# Mutating an antibody Fv against a glutaredoxin domain-containing protein

The target is a glutaredoxin domain-containing protein from leotiomyceta: MVPEARSGRNEVARLGTPTQKKTATISFLRHFFTRAPSPATMSATKTKVQSIIDENPVAVFSKSYCPYCRQAKELLSQSGAKFYAIELDQVDDGSAIQSTLGEMTGQTTVPNIFIAKEHIGGNSDLQAKKNNLKTLLKDAGAL

The starting Fv, numbered sequentially along each chain: VH: EVQLQESGPSLVKPSQTLSLTCSVTGDLVSVDLWSWIRKFPGNKLEYMGYITTFGNTNYHPSLKSRISITRDTSKNQYYLQLNSVTTEDTATYYCASNSVGVWGAGTTVTVSS VL: DIVLTQSPATLSVTPGDSVSLSCRASQSVDGFLHWYQQKSHESPRLLIKYSSELQSGIPSRFSGSGSGTDFTLSINSVETEDFGMYFCQQNYDRSRTFGGGTKLEIK

Computed backbone of the complex, before any changes:
Amino acid sequence: MVPEARSGRNEVARLGTPTQKKTATISFLRHFFTRAPSPATMSATKTKVQSIIDENPVAVFSKSYCPYCRQAKELLSQSGAKFYAIELDQVDDGSAIQSTLGEMTGQTTVPNIFIAKEHIGGNSDLQAKKNNLKTLLKDAGAL
Amino acid sequence: EVQLQESGPSLVKPSQTLSLTCSVTGDLVSVDLWSWIRKFPGNKLEYMGYITTFGNTNYHPSLKSRISITRDTSKNQYYLQLNSVTTEDTATYYCASNSVGVWGAGTTVTVSS
Amino acid sequence: DIVLTQSPATLSVTPGDSVSLSCRASQSVDGFLHWYQQKSHESPRLLIKYSSELQSGIPSRFSGSGSGTDFTLSINSVETEDFGMYFCQQNYDRSRTFGGGTKLEIK
Repeated sequence: MVPEARSGRNEVARLGTPTQKKTATISFLRHFFTRAPSPATMSATKTKVQSIIDENPVAVFSKSYCPYCRQAKELLSQSGAKFYAIELDQVDDGSAIQSTLGEMTGQTTVPNIFIAKEHIGGNSDLQAKKNNLKTLLKDAGAL
Repeated sequence: EVQLQESGPSLVKPSQTLSLTCSVTGDLVSVDLWSWIRKFPGNKLEYMGYITTFGNTNYHPSLKSRISITRDTSKNQYYLQLNSVTTEDTATYYCASNSVGVWGAGTTVTVSS
Repeated sequence: DIVLTQSPATLSVTPGDSVSLSCRASQSVDGFLHWYQQKSHESPRLLIKYSSELQSGIPSRFSGSGSGTDFTLSINSVETEDFGMYFCQQNYDRSRTFGGGTKLEIK
């Protein structure tokens, strides 16, 4: 039985017009055919993903039905972390976010975890850091 | 338009280190995931590894002990280092952009005495 | 590693024929499967991304379908410029493996 972890508030909803901090070129981002938005939405999706990562000491891209996502959230909660989780199966742009994460990180799977703006990886990567996790969270300002 | 160009030696001796550079124009190295891929004689492709927008690297398990991928965002370049090469490392080496699917022209590296 | 198995290994056709190339994954890659073409003495060219999304500049005679473990690249009315190697590639997991390729050659 995967224990549920408390998720943080969805801070993404209060972000107005995304800041284009990572878009330094006029190159087109390719849209994702069956799950992909238009090129303009792709640029906005990348900005949204980066904003979530930048604004939250711990960010967990998740799906509500995923047992590994629950395990990751549980470890974070047991370590005392404040974390933000977005459930990609429960938002309209979830598929676009997932594809964008794959383009940015090489990881398309959930959970997809960031601490202090650094890509941690998935549940197995987080569990592998268990003995050092409280130090990592303290340094990130997540405790 | 994104363009990638590989540069480096075409001949390397066994046990030496292969070092290649990928120069990128039309996009910033800091904003994409960048790959090294090689094609062996016989048309087999191997995904060697990548460096992400976050600077994280991931390597093919068979290469993990001898491969390093790095980048220099000020020069808009990224690099492959493959240590302790053998004749089995003879291949055409490509750099590639993940987001637009553009590959460099490739550089053929022969490992021979 | 996720293994991608392409079949057939070689496909001999006459220009004008319609063909389908198969790629099967050893485990689900959802829709994170891409198709490349490589002609002699050229670098690979992306044809289809995310199973079925036609890359800009690629002729509409190319199409892709499938999800999970079974994927198909279709070429409607093969032209002489289409002969060469075709590779599938998954980026669902970090191994980002390629299939062994299908050689499309003139009969």

All structures and outcomes here are computed predictions, and none has been confirmed by experiment.

## Mutant 1

With heavy L28→S + heavy T53→I + light F32→Y, the modelled interaction gets much stronger than in the starting design. Heavy T53 in CDR-H2 hydrogen-bonds to the backbone of target M104, whereas isoleucine packs against that residue, a reasonable match for methionine. In CDR-L1, light Y32 keeps the phenylalanine's contacts with target S99 and T108 but lets go of Q98. Heavy 28 has no lasting contact before or after.

The pose shifts too, and we cannot assign the gain to any one mutation. All three go into the baseline.

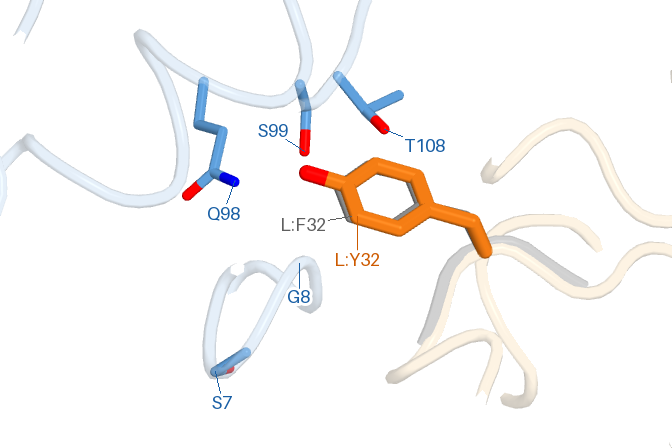
Light F32→Y near target Q98, S99 and T108, with the old binder laid onto the new pose; in close-ups the old side chain is gray, the new one orange and the target blue. Throughout, dashed lines are the polar contacts of just the one model drawn; only those that persist from model to model count as bonds in the text.

## Mutant 2

Heavy Y50→T is strongly disfavored by the calculation. The CDR-H2 tyrosine lies against target G106, and with threonine the complex cannot be placed reliably. Glycine leaves its backbone exposed for a flat ring to cover, and a short, branched side chain probably cannot reach it. We keep Y50.

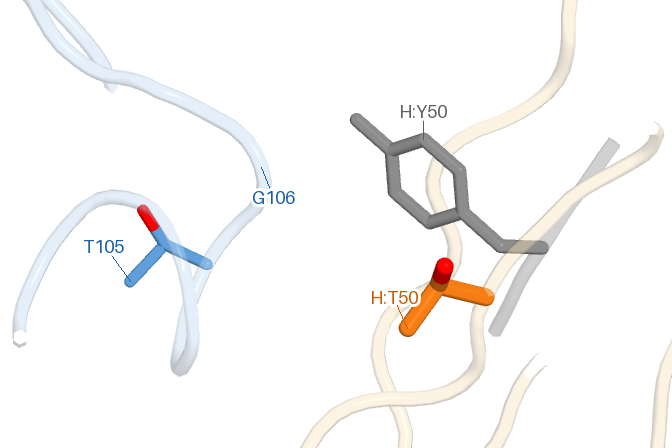
Heavy Y50→T beside target T105 and G106.

## Mutant 3

For light Y32→L, predicted affinity is far lower. The baseline ring rests on target S99 and T108, while the leucine mutant has no dependable binding mode. Both phenylalanine and tyrosine support a pose, which suggests that ring shape matters here more than hydrophobicity alone. Tyrosine stays.

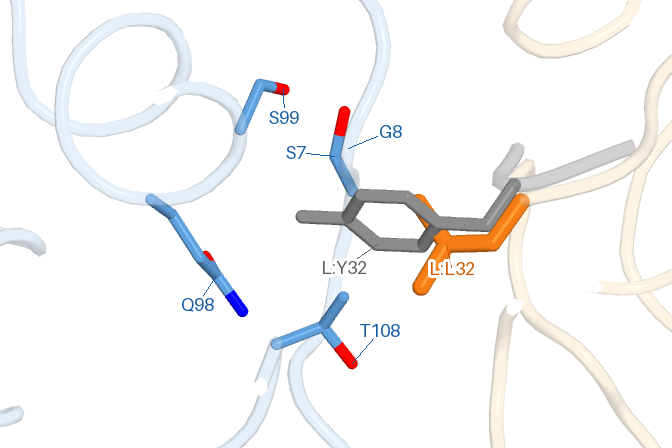
Light Y32→L, laid onto the baseline pose, near target Q98, S99 and T108.

## Mutant 4

Heavy F54→M makes the modelled interaction much weaker. F54 in CDR-H2 sits among target I53, M104, T105, F114 and H119, a largely nonpolar patch where helix and strand residues meet. With methionine, no convincing pose emerges. It is hydrophobic too, but its flexible chain presumably fills this site less well than a rigid ring, and the baseline retains F54.

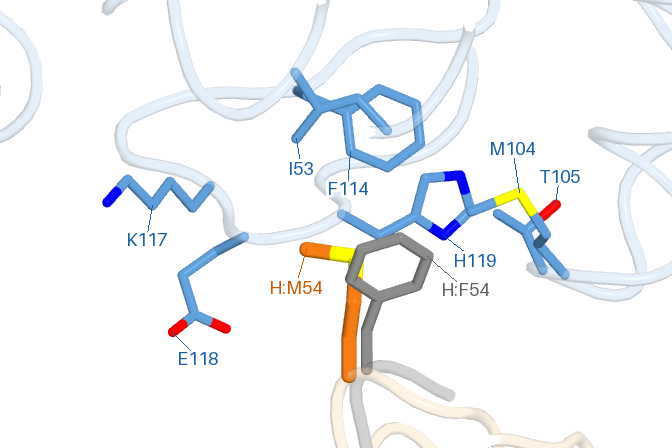
Heavy F54→M, laid onto the baseline pose, among target I53, M104, T105, F114 and H119.

## Mutant 5

The combination heavy Y50→I + heavy T52→Y + light L54→V is heavily disfavored by the calculation and is dropped. In the baseline, heavy Y50 and T52 pack against target G106 and T105 respectively, while light L54 makes no stable contact. The mutant's placement is too uncertain to read. Losing the ring at heavy 50 could be enough, as in mutant 2, though a tyrosine at heavy 52 might also crowd T105.

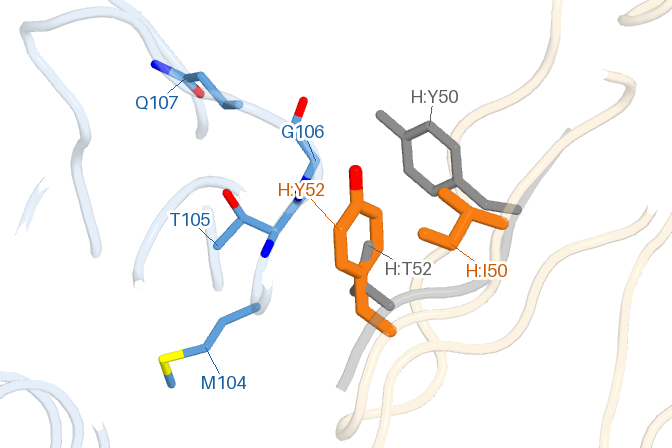
Heavy T52→Y + heavy Y50→I, laid onto the baseline pose, along target M104 to Q107.

## Mutant 6

Heavy N56→D gives a lower predicted affinity. The CDR-H2 asparagine hydrogen-bonds to the backbone of target H119, but aspartate only grazes that residue in a shifted pose. The two side chains are nearly the same shape, so the likely cost is exchanging an amide, which can donate a hydrogen bond, for a charged group that cannot. N56 remains.

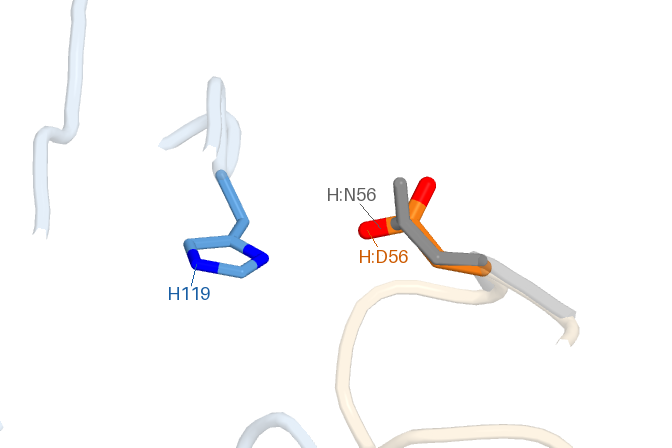
Heavy N56→D beside target H119, with the old binder laid onto the new pose.

## Mutant 7

With heavy L33→F + heavy F54→M + heavy N56→T, the modelled interaction gets far weaker. Baseline L33 in CDR-H1 skims target G102, E103, T105 and G106, F54 fills its nonpolar patch, and N56 bonds to target H119. No trustworthy pose survives the changes, and none is kept. F54→M is damaging alone, so this tells us little about the other two.

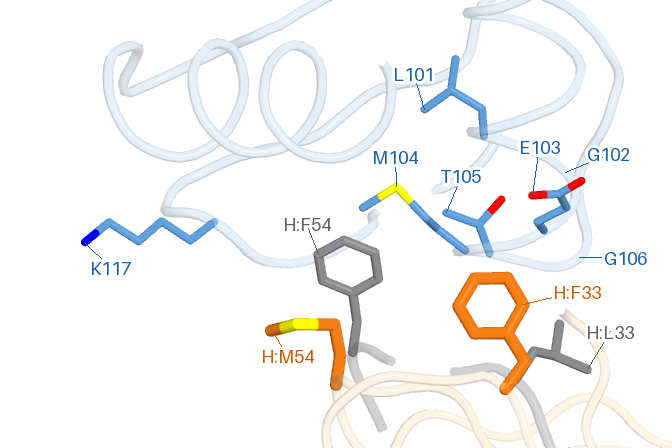
Heavy F54→M + heavy L33→F, laid onto the baseline pose, near target L101 to G106 and K117.

## Mutant 8

Light R96→F is favored by the calculation. This CDR-L3 arginine only brushes target G102 and G106, whereas phenylalanine packs onto G106 as the pose adjusts. A neutral ring plausibly covers the exposed glycine backbone better than a flexible, charged side chain with no salt bridge to the target. G106 now has aromatic partners from both chains, and F96 joins the baseline.

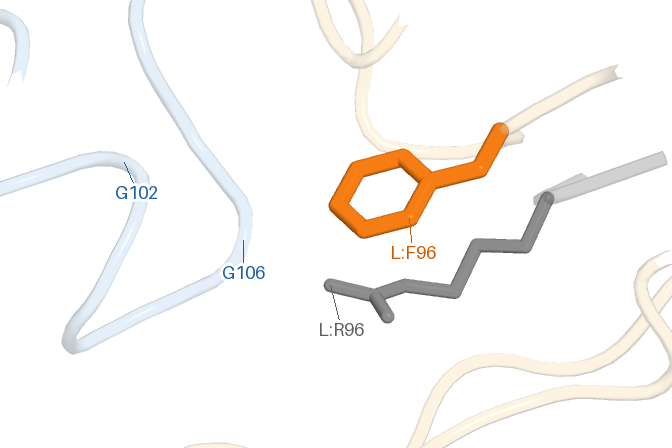
Light R96→F beside target G102 and G106.

## Mutant 9

Heavy G26→A + heavy F54→Y + heavy S99→D lowers predicted affinity sharply. In the baseline, heavy G26 has no persistent contact, F54 occupies its patch, and heavy S99 in CDR-H3 lies at the fringe of target E103. The mutant yields no reliable complex. Tyrosine could push a hydroxyl into nonpolar surroundings, and aspartate could repel E103, but we cannot separate these effects. The baseline stands.

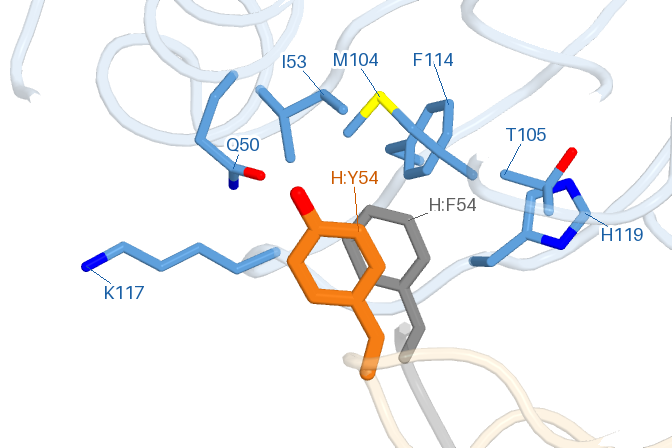
Heavy F54→Y, laid onto the baseline pose, among target Q50, I53, M104, T105, F114 and H119.

## Mutant 10

After heavy L33→Q, the modelled interaction is much weaker. Leucine packs against target E103 in the current baseline, while glutamine hydrogen-bonds to the backbone of target G106 in a shifted pose. A new hydrogen bond need not be a net gain: here it probably fails to repay the lost packing and the cost of taking an amide out of water. Leucine is retained.

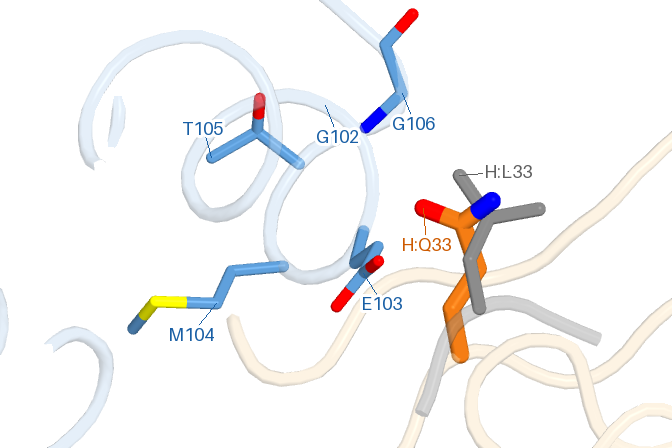
Heavy L33→Q alongside target G102 to G106.

## Mutant 11

For light E53→Y + light Q55→Y + light Y92→H, predicted affinity is higher. Neither original CDR-L2 residue holds a contact, but light Y53 reaches target N10 and L15, and light Y55 lies against target P37. In CDR-L3, light Y92 has a backbone hydrogen bond to target T108 and packs against T109, whereas histidine merely grazes T108.

As the pose shifts, light K49 in the framework gains a salt bridge to target E103. The wider footprint and this charge pair may outweigh the loss at light 92, although no mutation is isolated here. All three enter the baseline.

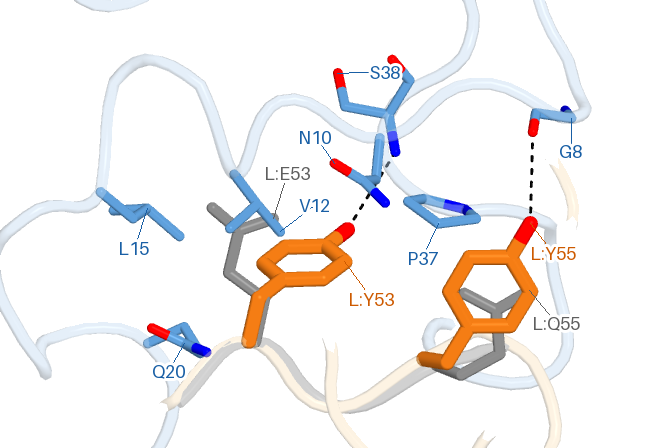
Light E53→Y + light Q55→Y near target N10, V12, L15 and P37, with the old binder laid onto the new pose.

## Mutant 12

Heavy F54→I + light L54→V + light R94→W is strongly disfavored by the calculation. Baseline light R94 in CDR-L3 packs against and hydrogen-bonds to target G106 and Q107, and forms a salt bridge with target D125. Tryptophan cannot supply that charge. The mutant also gives up the heavy F54 ring, while light L54 has only a marginal contact with target Q20 to lose.

No credible pose is found, and either major substitution could be responsible. The set is discarded.

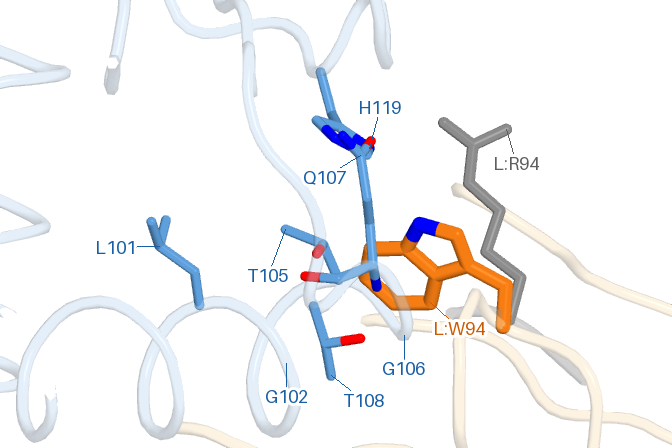
Light R94→W, laid onto the baseline pose, near target T105 to T108 and H119.

## Mutant 13

With heavy D32→L + heavy V100→S + light Y32→N, the modelled interaction gets weaker. Light N32 keeps the tyrosine's contact with target T108 but loses target S99. Heavy 32 trades a faint contact with target E103 for one with K46, and heavy 100 stays unengaged.

In the shifted pose, heavy S99 packs against target E103, but light R94 loses its hydrogen bond to target Q107. Reduced coverage at light 32 is a plausible contributor, and the baseline is unchanged.

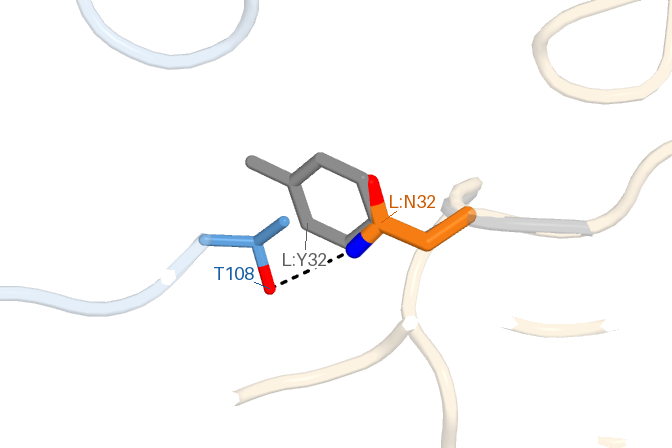
Light Y32→N beside target T108, with the old binder laid onto the new pose.

## Mutant 14

Heavy S99→K + light Y32→N + light S56→A results in lower predicted affinity. Lysine might seem a natural partner for target E103, yet it makes no lasting contact, losing even the serine's light touch. Light N32 again holds target T108 without S99, and light 56 is unengaged either way. The Fv adopts a different pose, so the recurring Y32→N is only a suspect. Nothing carries forward.

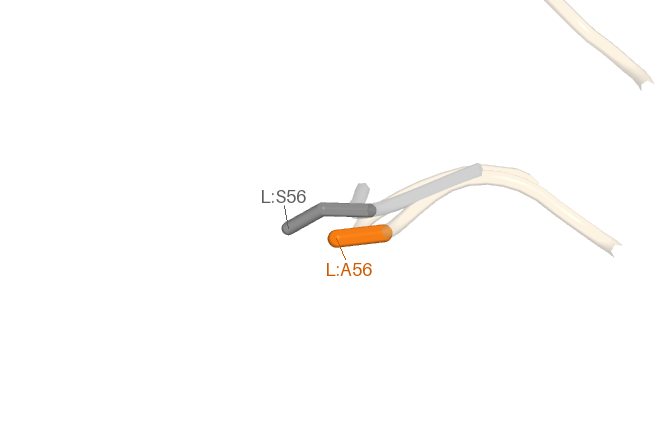
Light S56→A, with the old binder laid onto the new pose and no target residue close enough to draw.

## Mutant 15

Light Y55→I leaves the modelled interaction essentially unchanged. Isoleucine gives up the tyrosine's packing against target P37, and the pose shifts. That contact therefore looks dispensable, and the gain in mutant 11 more likely comes from its other changes. The baseline keeps Y55.

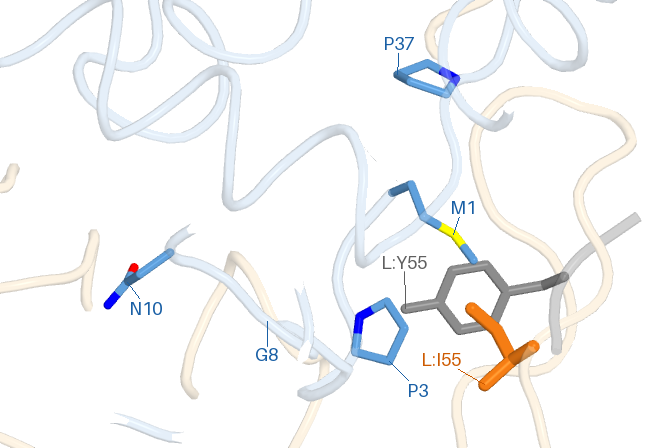
Light Y55→I near target M1, P3, G8, N10 and P37.

## Mutant 16

For heavy S99→T + light Y32→K + light L54→I, predicted affinity is much lower. Light K32 packs against target T108 but not S99, and in the shifted pose light Y50 also loses its packing on target S99. Heavy 99 still only skims target E103, and light 54 exchanges a glancing contact with target Q20 for one with R35.

A new hydrogen bond from heavy N98 to target E103 does not make up the difference. Uncovering target S99 may be the main cost, though the mutations are not separated. The set is rejected.

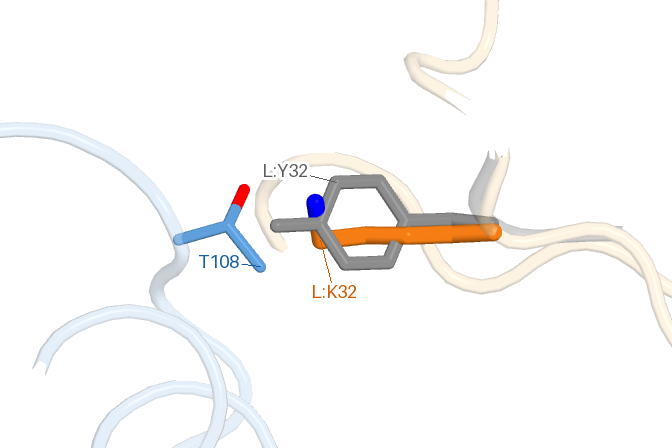
Light Y32→K beside target T108, with the old binder laid onto the new pose.

## Mutant 17

Heavy L33→F is sharply disfavored by the calculation and is not adopted. Leucine packs against target E103, while phenylalanine leaves the complex without a well-defined pose. Together with the glutamine result, this suggests a snug site that suits a medium aliphatic side chain over a polar or bulkier one.

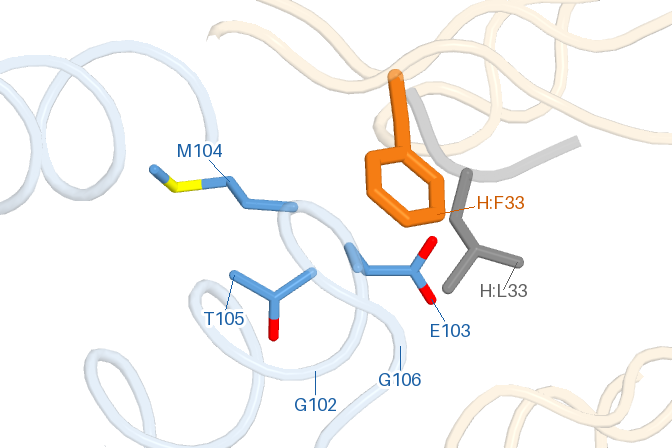
Heavy L33→F alongside target G102 to G106.

## The final design

The best design is mutant 11, with a confidently modelled interface and a predicted affinity far above that of the start. It carries heavy L28→S + T53→I and light F32→Y + E53→Y + Q55→Y + Y92→H + R96→F.

Its sequence is: VH: EVQLQESGPSLVKPSQTLSLTCSVTGDSVSVDLWSWIRKFPGNKLEYMGYITIFGNTNYHPSLKSRISITRDTSKNQYYLQLNSVTTEDTATYYCASNSVGVWGAGTTVTVSS VL: DIVLTQSPATLSVTPGDSVSLSCRASQSVDGYLHWYQQKSHESPRLLIKYSSYLYSGIPSRFSGSGSGTDFTLSINSVETEDFGMYFCQQNHDRSFTFGGGTKLEIK

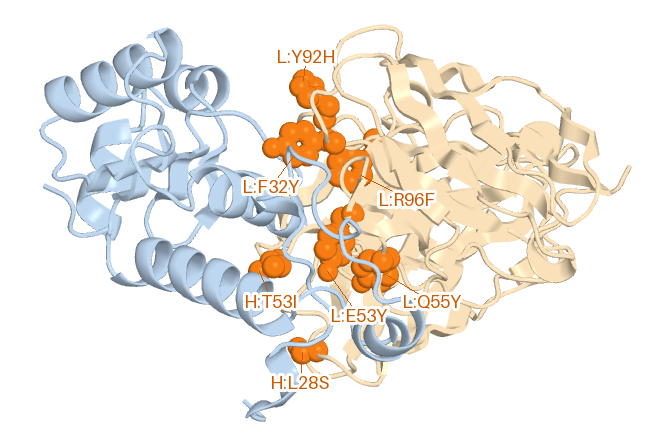
The final complex, with the target pale blue, the binder pale orange and side chains that differ from the start as orange spheres.

## What this target wants

The predictions favor a binder centered on the target's helix and loop from S99 to T109, with aromatic rings at key positions. Heavy F54 fills the patch formed by target I53, M104, T105, F114 and H119. Heavy Y50 and light F96 cover target G106, and light Y32 spans target S99 and T108. Between the rings, leucine suits heavy 33 against target E103, while heavy T52 and I53 pack against target T105 and M104.

Polar contacts complete the modelled interface, although their individual contributions are untested. Light K49 and Y50 engage target E103, and light R94 binds target Q107 and D125. Light D93 hydrogen-bonds to target T108 and T109, and the backbone of heavy V31 to target K46. At the edge, light Y53 reaches target N10 and L15, while light 55 accepts tyrosine or isoleucine.

The predictions argue against removing the rings at heavy 50, heavy 54 or light 32, and against glutamine or phenylalanine at heavy 33. They also prefer asparagine to aspartate at heavy 56, even though its bond to target H119 is not evident in the final pose. Above all, they caution against giving up close packing at the center for an extra hydrogen bond.